User: How can a small helical binder grip a surface where greasy side chains lie among lysines, an arginine and serines? The site belongs to a chalcone isomerase domain-containing protein from Burkholderiales.

Target: MVAVLALACGPAAAATLEGARFDDTVRLAGSDLRLNGLGLRAVSILKGYVAGLYLTQKAGTGEEAMAAPGPKRVQMRLLIDAPPQVFNKALVSGIRKNASEAELAALRERIDLFESMIDAAGTLRQGDTVDLDYEPARGMTLAVNGKAQPAVVPGADFYNAVLGIFVGPRPVDAKLKSGLLGQ

Starting binder: SEERRKRIANQIRDVLYGLAGLRDAIEALQVIVKASGSGKIKRKAREGILIDEAKARKLRVRLAELKAMQ

The predicted pose of the binder on its target:
């Protein structure tokens, strides 16, 4: 009997964009998540980061991504150094573009909390990995290079408001949205 | 006609959205120029500002043309 030695001792299955490697699956909160897609965020000619969206099931629209059950991850790989005010401005502007006045009122304290978490992370450096995680039993967390902050922002509605920055009706970057949705 | 007026109004709205997006992009690039420790990144950000400023000038000309057609 010939033992089939797996000659595939190579790297785990992954996708790459702009030199940033994203595993096809990750494990979060006891669930396996699949890479739904990945895309580049550029400001003019400056490439800022690559992002990957991880979900329990395939989503081709922002609405399907928000409705996907279980945990979620948006993983960002920084291509430049960026101070926290760039991300805080993007957070507030991005949520405002996609939310009603009533939704903004319901989110205000949690937006303030998440802004403080971005401030606490400080300046992000080229090569940093940022994880924007959702766990249904807890809420949203922020990790930089695998080190999560202790604060947790509760509510699926808050995570979906943040996710809407990427894949909502008025996304921060239409090409990024298309990439995250596998298009 | 009413259809023509709606088309011009929609085009004006699109140009205003474009100008707002360019303003946001230029502001972000200015922050990066100030904060980055990389000469290469600073140069690319400054180049991006010049490009987006040129786009904004073209859109402001288009906006004026559209307003004159109302």
């Amino acid at each position: 009997m010939v033992a089939v030695l797996a000659l595939a001792c190579g790297p785990a299955a992954a996708a790459t964009l702009e030199g940033a490697r994203f595993d096809d699956t990750v494990r979060l909160a006891g669930s396996d998540l699949r890479l739904n897609g990945l895309g580049l965020r550029a400001v003019s000619i400056l490439k800022g980061y690559v992002a990957g969206l991880y979900l329990t099931q395939k989503a081709g629209t922002g609405e399907e991504a928000m409705a996907a059950p279980g945990p979620k991850r948006v993983q960002m790989r920084l291509l430049i150094d960026a101070p926290p005010q760039v991300f805080n401005k993007a957070l507030v502007s991005g949520i405002r573009k996609n939310a009603s006045e009533a939704e903004l009122a319901a989110l205000r304290e949690r937006i303030d909390l998440f802004e403080s978490m971005i401030d606490a992370a400080g300046t992000l450096r080229q090569g940093d990995t940022v994880d924007l995680d959702y766990e249904p039993a807890r809420g949203m967390t922020l990790a930089v290079n695998g080190k999560a902050q202790p604060a947790v922002v509760p509510g699926a509605d808050f995570y979906n408001a943040v996710l809407g920055i990427f894949v909502g009706p008025r996304p921060v970057d239409a090409k990024l949205k298309s990439g995250l949705l596998g298009q | 006609s009413e259809e023509r007026r709606k088309r011009i109004a929609n085009q004006i709205r699109d140009v205003l959205y474009g100008l707002a997006g360019l303003r946001d992009a230029i502001e972000a690039l200015q922050v990066i120029v100030k904060a980055s420790g990389s000469g290469k990144i600073k140069r690319k950000a400054r180049e991006g500002i010049l490009i987006d400023e040129a786009k904004a000038r073209k859109l402001r000309v288009r906006l004026a043309e559209l307003k004159a057609m109302q």

Model: It has to cover the greasy groups without stranding the polar ones. All structures and outcomes here are computed predictions, unverified by measurement.

User: Binder Asp24 grazes target Ser93 and Lys97, and Gly48's backbone hydrogen-bonds to target Ser44. Is changing aspartate 24 to methionine and glycine 48 to threonine favourable?

Model: No, it is predicted to be strongly unfavourable, and no reliable bound arrangement emerges. Threonine may crowd the Ser44 loop, but either mutation could be responsible.

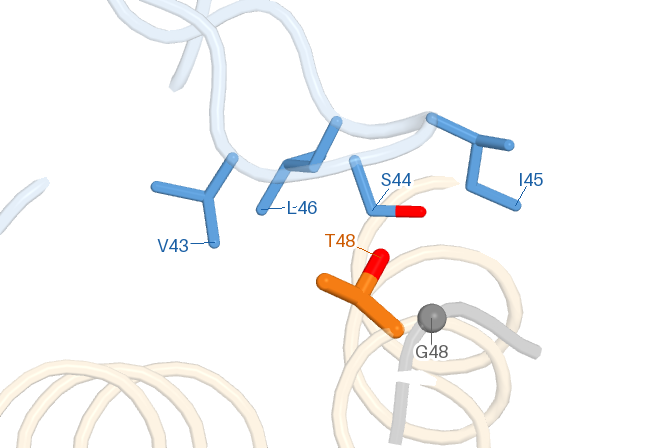
Glycine 48 to threonine beside target Val43, Ser44, Ile45 and Leu46, with the old side chain gray, the new one orange and the target blue. Here and below, any dashes link polar atoms that lie close in one sampled model; only those that persist from model to model count as bonds in the text.

User: Binder Glu27 forms a salt bridge with target Lys89, and Ile41 rests on target Leu46 and Ile80. Is glutamate 27 to glutamine with isoleucine 41 to lysine an improvement?

Model: No, a predicted regression. Gln27 only brushes Lys89. Lys41 keeps Ile80 and hydrogen-bonds to the backbone of target Leu79, but leaves Leu46. A charge may suit this greasy patch poorly, though the two effects aren't separated.

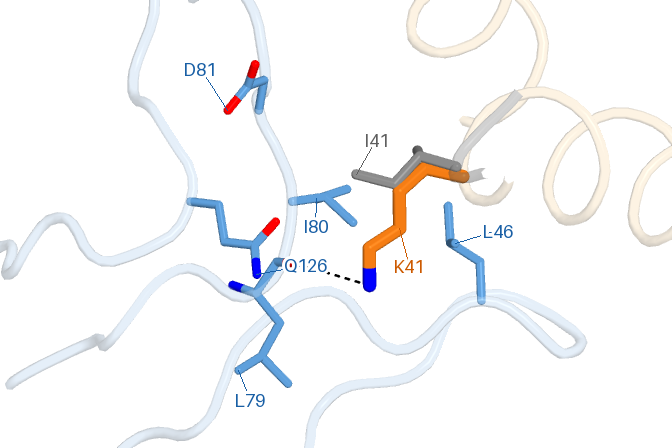
Isoleucine 41 to lysine near target Leu46, Leu79 and Ile80.

User: Binder Tyr17 lightly touches target Arg170. Is complex formation favoured by tyrosine 17 to isoleucine?

Model: It is disfavoured in the model. Ile17 makes no lasting contact, perhaps because it lacks the ring's reach and the flat face that suits arginine.

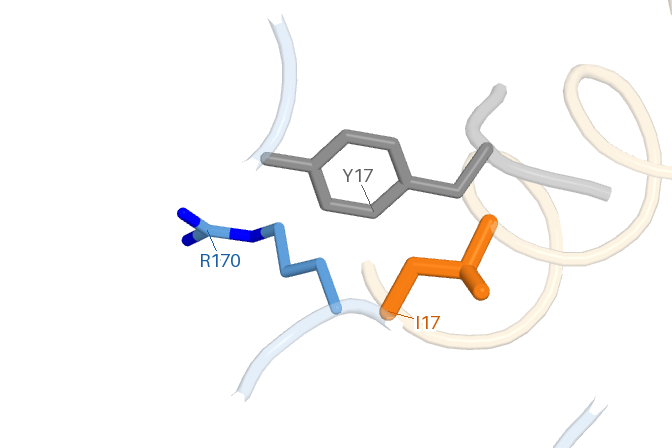
Tyrosine 17 to isoleucine near target Arg170.

User: Would isoleucine 41 to tryptophan, against target Leu46 and Ile80, be favourable?

Model: No, the prediction is unfavourable. Trp41 keeps both and adds target Asp81, but binder Ile32 loses target Leu46 and binder Lys44 loses target Ile45. The large ring probably disturbs its neighbours' packing.

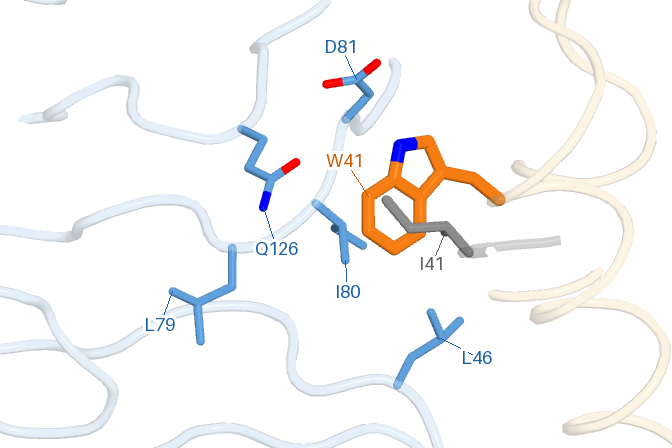
Isoleucine 41 to tryptophan near target Leu46, Ile80 and Asp81.

User: Does glutamate 27 to alanine, at the salt bridge with target Lys89, improve binding?

Model: Predicted binding is neither better nor worse, although Ala27 scarcely reaches Lys89. The bridge seems dispensable, which casts suspicion on Lys41 in the earlier pair. The starting design remains the running best.

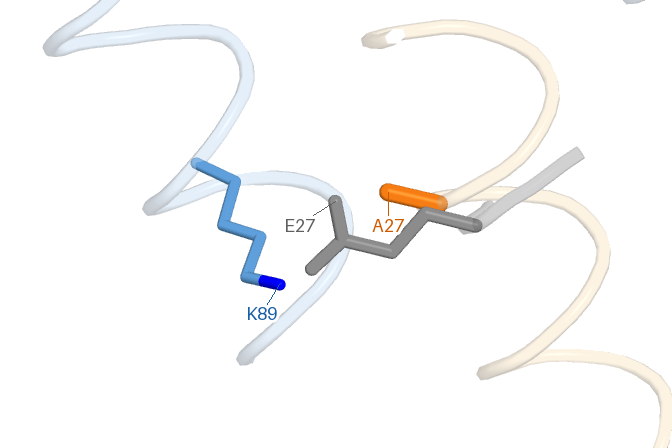
Glutamate 27 to alanine beside target Lys89.

User: Binder Asp52 hydrogen-bonds to target Ser44. Does aspartate 52 to lysine favour the complex?

Model: The model strongly disfavours it and finds no convincing placement for the binder. Lysine is longer, oppositely charged and cannot accept that hydrogen bond, so a likely anchor is gone.

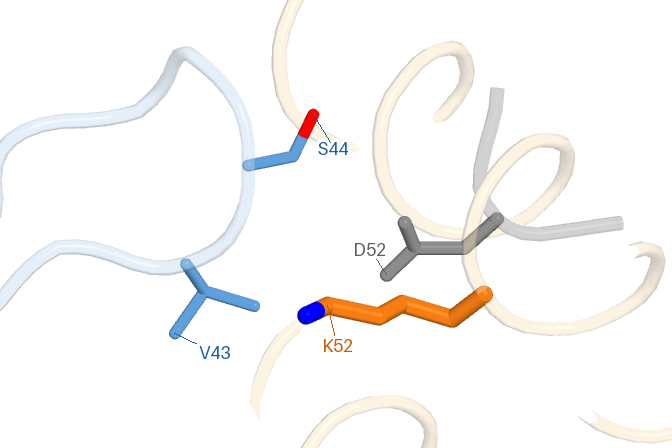
Aspartate 52 to lysine near target Val43 and Ser44.

User: Binder Val31 lies on target Pro83 and Val86, and Gly48 bonds to target Ser44. Is valine 31 to tyrosine with glycine 48 to tyrosine favourable?

Model: No, highly unfavourable by prediction, with no dependable docking. Both mutants that enlarge Gly48 fare this way, suggesting little room there, though each carries a second mutation.

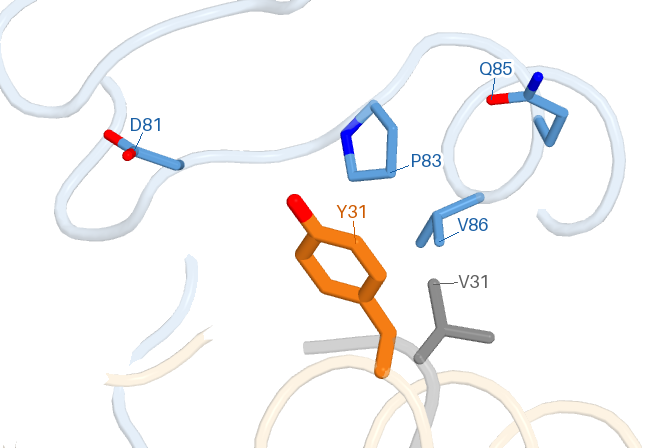
Valine 31 to tyrosine near target Pro83, Gln85 and Val86.

User: Binder Glu27 meets target Lys89, and Leu29 sits against target Val43 and Leu46. Are glutamate 27 to tryptophan and leucine 29 to tryptophan an improvement?

Model: No, a large predicted regression, leaving the binder's position uncertain. The rings may be too bulky, but neither can be blamed alone.

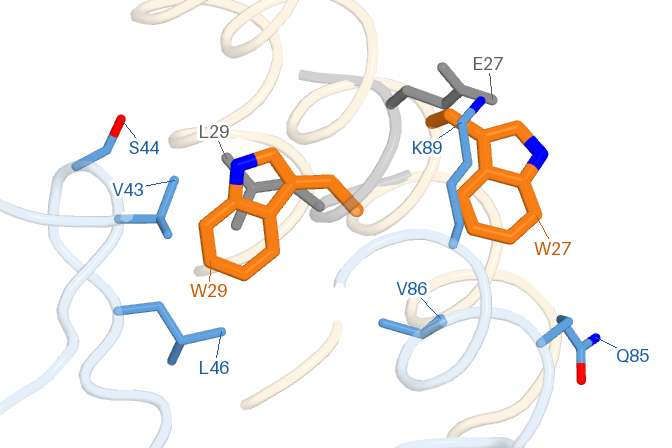
Leucine 29 to tryptophan and glutamate 27 to tryptophan near target Val43, Leu46 and Lys89.

User: Binder Arg13 has no stable contact with the target. Is association favoured by arginine 13 to serine?

Model: Favoured, according to the model, and this mutant becomes the running best. Ser13 just grazes target Arg170, so the gain may come from removing a positive charge near another.

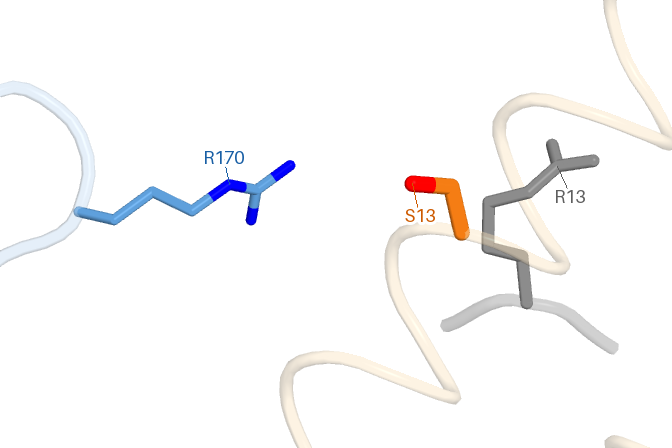
Arginine 13 to serine near target Arg170.

User: Binder Ala28 skims target Val43 and Val86. Is alanine 28 to isoleucine favourable?

Model: It is predicted to be neutral and isn't kept. Ile28 presses on Val43, and binder Glu27 gains packing on target Lys89. However, binder Tyr17 loses target Arg170 and Pro171, and binder Ile41 loses target Leu46. Gains and losses apparently cancel.

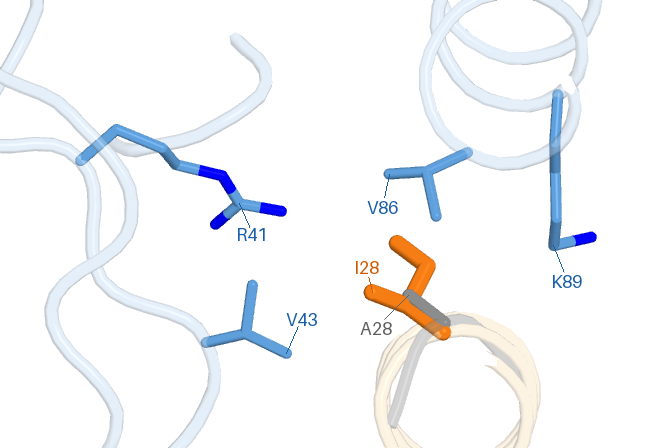
Alanine 28 to isoleucine near target Val43, Val86 and Lys89.

User: Binder Leu16 makes no steady contact, while Val31 touches target Pro83 and Val86. Does leucine 16 to glutamate with valine 31 to isoleucine improve binding?

Model: Yes, a predicted improvement, and both join Ser13 in the running best. Ile31 keeps its partners and extends to target Gln85 and Lys89, plausibly filling spare room. Glu16 stays out of contact, but its charge might suit the nearby basic surface, so the credit can't be assigned.

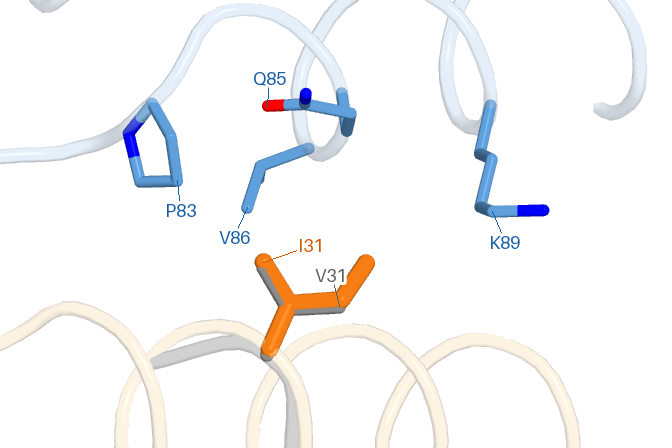
Valine 31 to isoleucine beside target Pro83, Gln85, Val86 and Lys89.

User: In that design, binder Ser13 hydrogen-bonds to target Arg170. Does serine 13 to asparagine favour the complex?

Model: The computed outcome is essentially unchanged, so serine stays. Asn13 only brushes Arg170, suggesting that shedding the arginine matters more than this hydrogen bond.

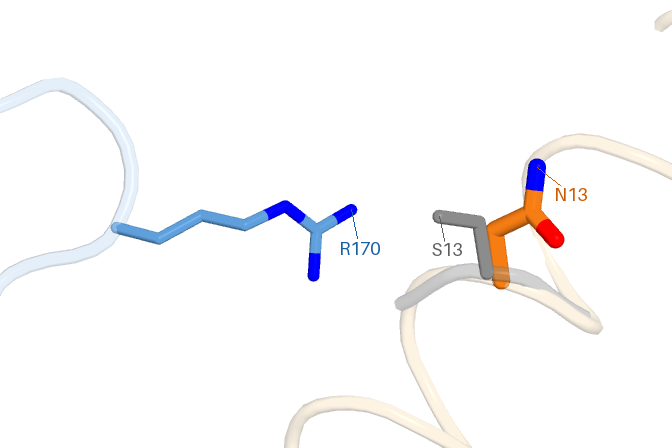
Serine 13 to asparagine near target Arg170.

User: Binder Asp14 forms a salt bridge with target Arg170, and Ala25 grazes target Val43. Is aspartate 14 to glutamine with alanine 25 to valine favourable?

Model: No, it is expected to be very unfavourable. Gln14 loses contact, while Val25 lodges against target Val43 and Ser44. Binder Asp24 gains a salt bridge to target Lys89, but binder Ser13, Ile31 and Gly48 lose their links to target Arg170, Lys89 and Ser44, respectively. The missing charge, a shift forced by valine, or both could explain it.

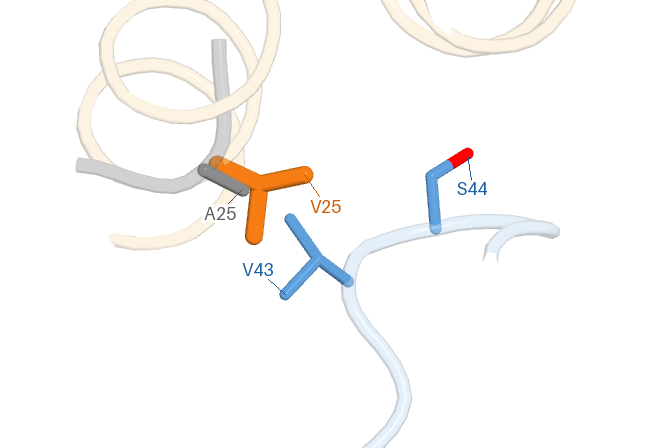
Alanine 25 to valine beside target Val43 and Ser44.

User: Is alanine 25 to glutamine alone, next to target Val43, an improvement?

Model: No, a modelled regression. Gln25 contacts target Val43 and Ser44 and hydrogen-bonds to the latter's backbone, yet binder Ser13 again loses its bond to target Arg170. Extra bulk here may nudge the whole helix.

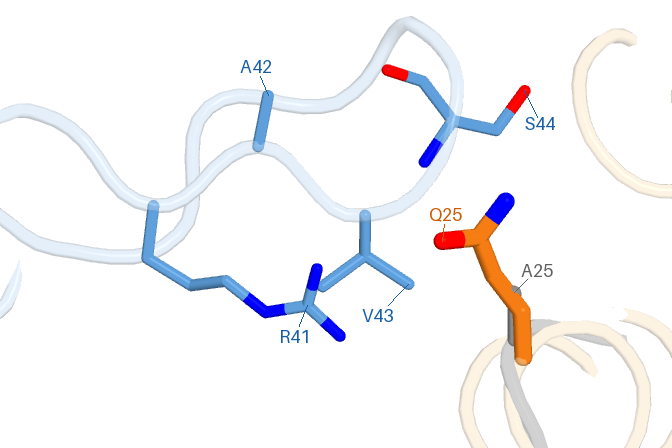
Alanine 25 to glutamine near target Arg41, Val43 and Ser44.

User: Binder Tyr17 now lies against target Lys97 and Arg170 and hydrogen-bonds to target Pro171's backbone, while Ile32 touches target Leu46. Do tyrosine 17 to phenylalanine and isoleucine 32 to leucine favour the complex?

Model: The prediction hardly moves, and neither is kept. Phe17 retains the packing without the hydrogen bond, and Leu32 trades Leu46 for target Ile80, Ala82 and Val86. The ring at 17 seems to matter more than the hydroxyl, unless Leu32 masks a loss.

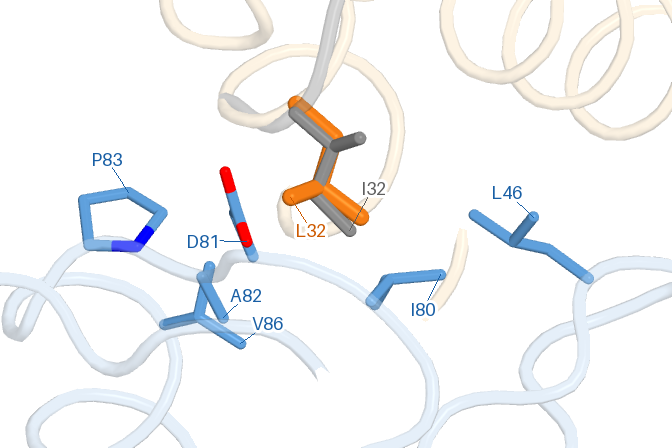
Isoleucine 32 to leucine near target Leu46, Ile80, Ala82 and Val86.

User: Binder Gly21 makes only glancing contact with target Lys97. Is glycine 21 to leucine favourable?

Model: Yes, it is predicted to be favourable and is carried forward. Leu21 packs against target Lys97 and Val172, probably filling a gap with nonpolar surface. Leucine also suits a helix better than glycine.

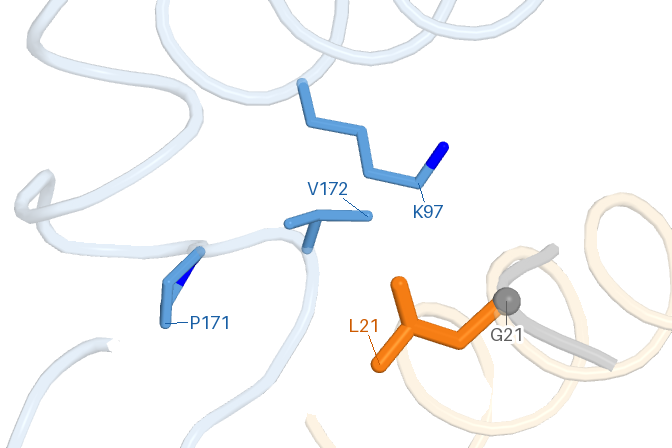
Glycine 21 to leucine near target Lys97, Pro171 and Val172.

User: Which design comes out best, and what does this target want?

Model: The best carries Ser13, Glu16, Leu21 and Ile31. Its predicted binding is far better than the starting design's, with a confidently modelled interface.

Final binder: SEERRKRIANQISDVEYGLALLRDAIEALQIIVKASGSGKIKRKAREGILIDEAKARKLRVRLAELKAMQ

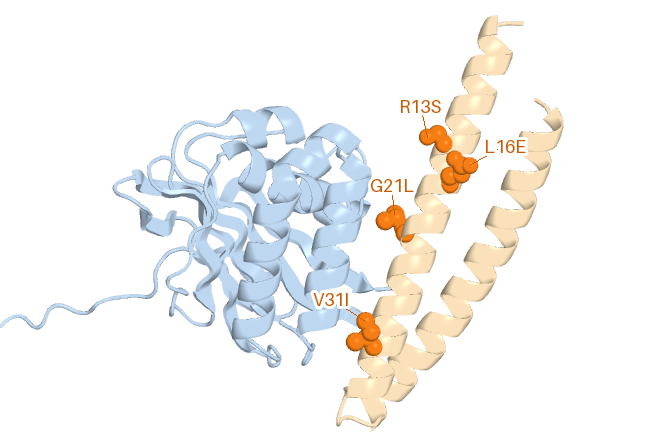
The final complex, with the target pale blue, the binder pale orange and side chains that differ from the start as orange spheres.

The predictions favour medium-sized nonpolar side chains on the greasy patches: binder Leu29, Ile32 and Ile41 around target Leu46, Ile31 on target Pro83 and Val86, and Leu21 on target Val172 and Lys97. Near target Arg170, they favour a small neutral residue at binder position 13, an aromatic ring at 17 and probably aspartate at 14.

At the target's Ser44 loop, they favour keeping binder Asp52 and, less certainly, Gly48, while binder Lys44, Glu47 and Ile51 cover target Ile45. Binder Asp24 pairs with target Ser93 and Lys97 in the final model, whereas Glu27's salt bridge appears optional.

The predictions argue against positive charge at binder positions 13, 52 and probably 41, against enlarging Ala25, and against large rings in the nonpolar patches. Added contacts seem to help only when the rest of the interface stays in place.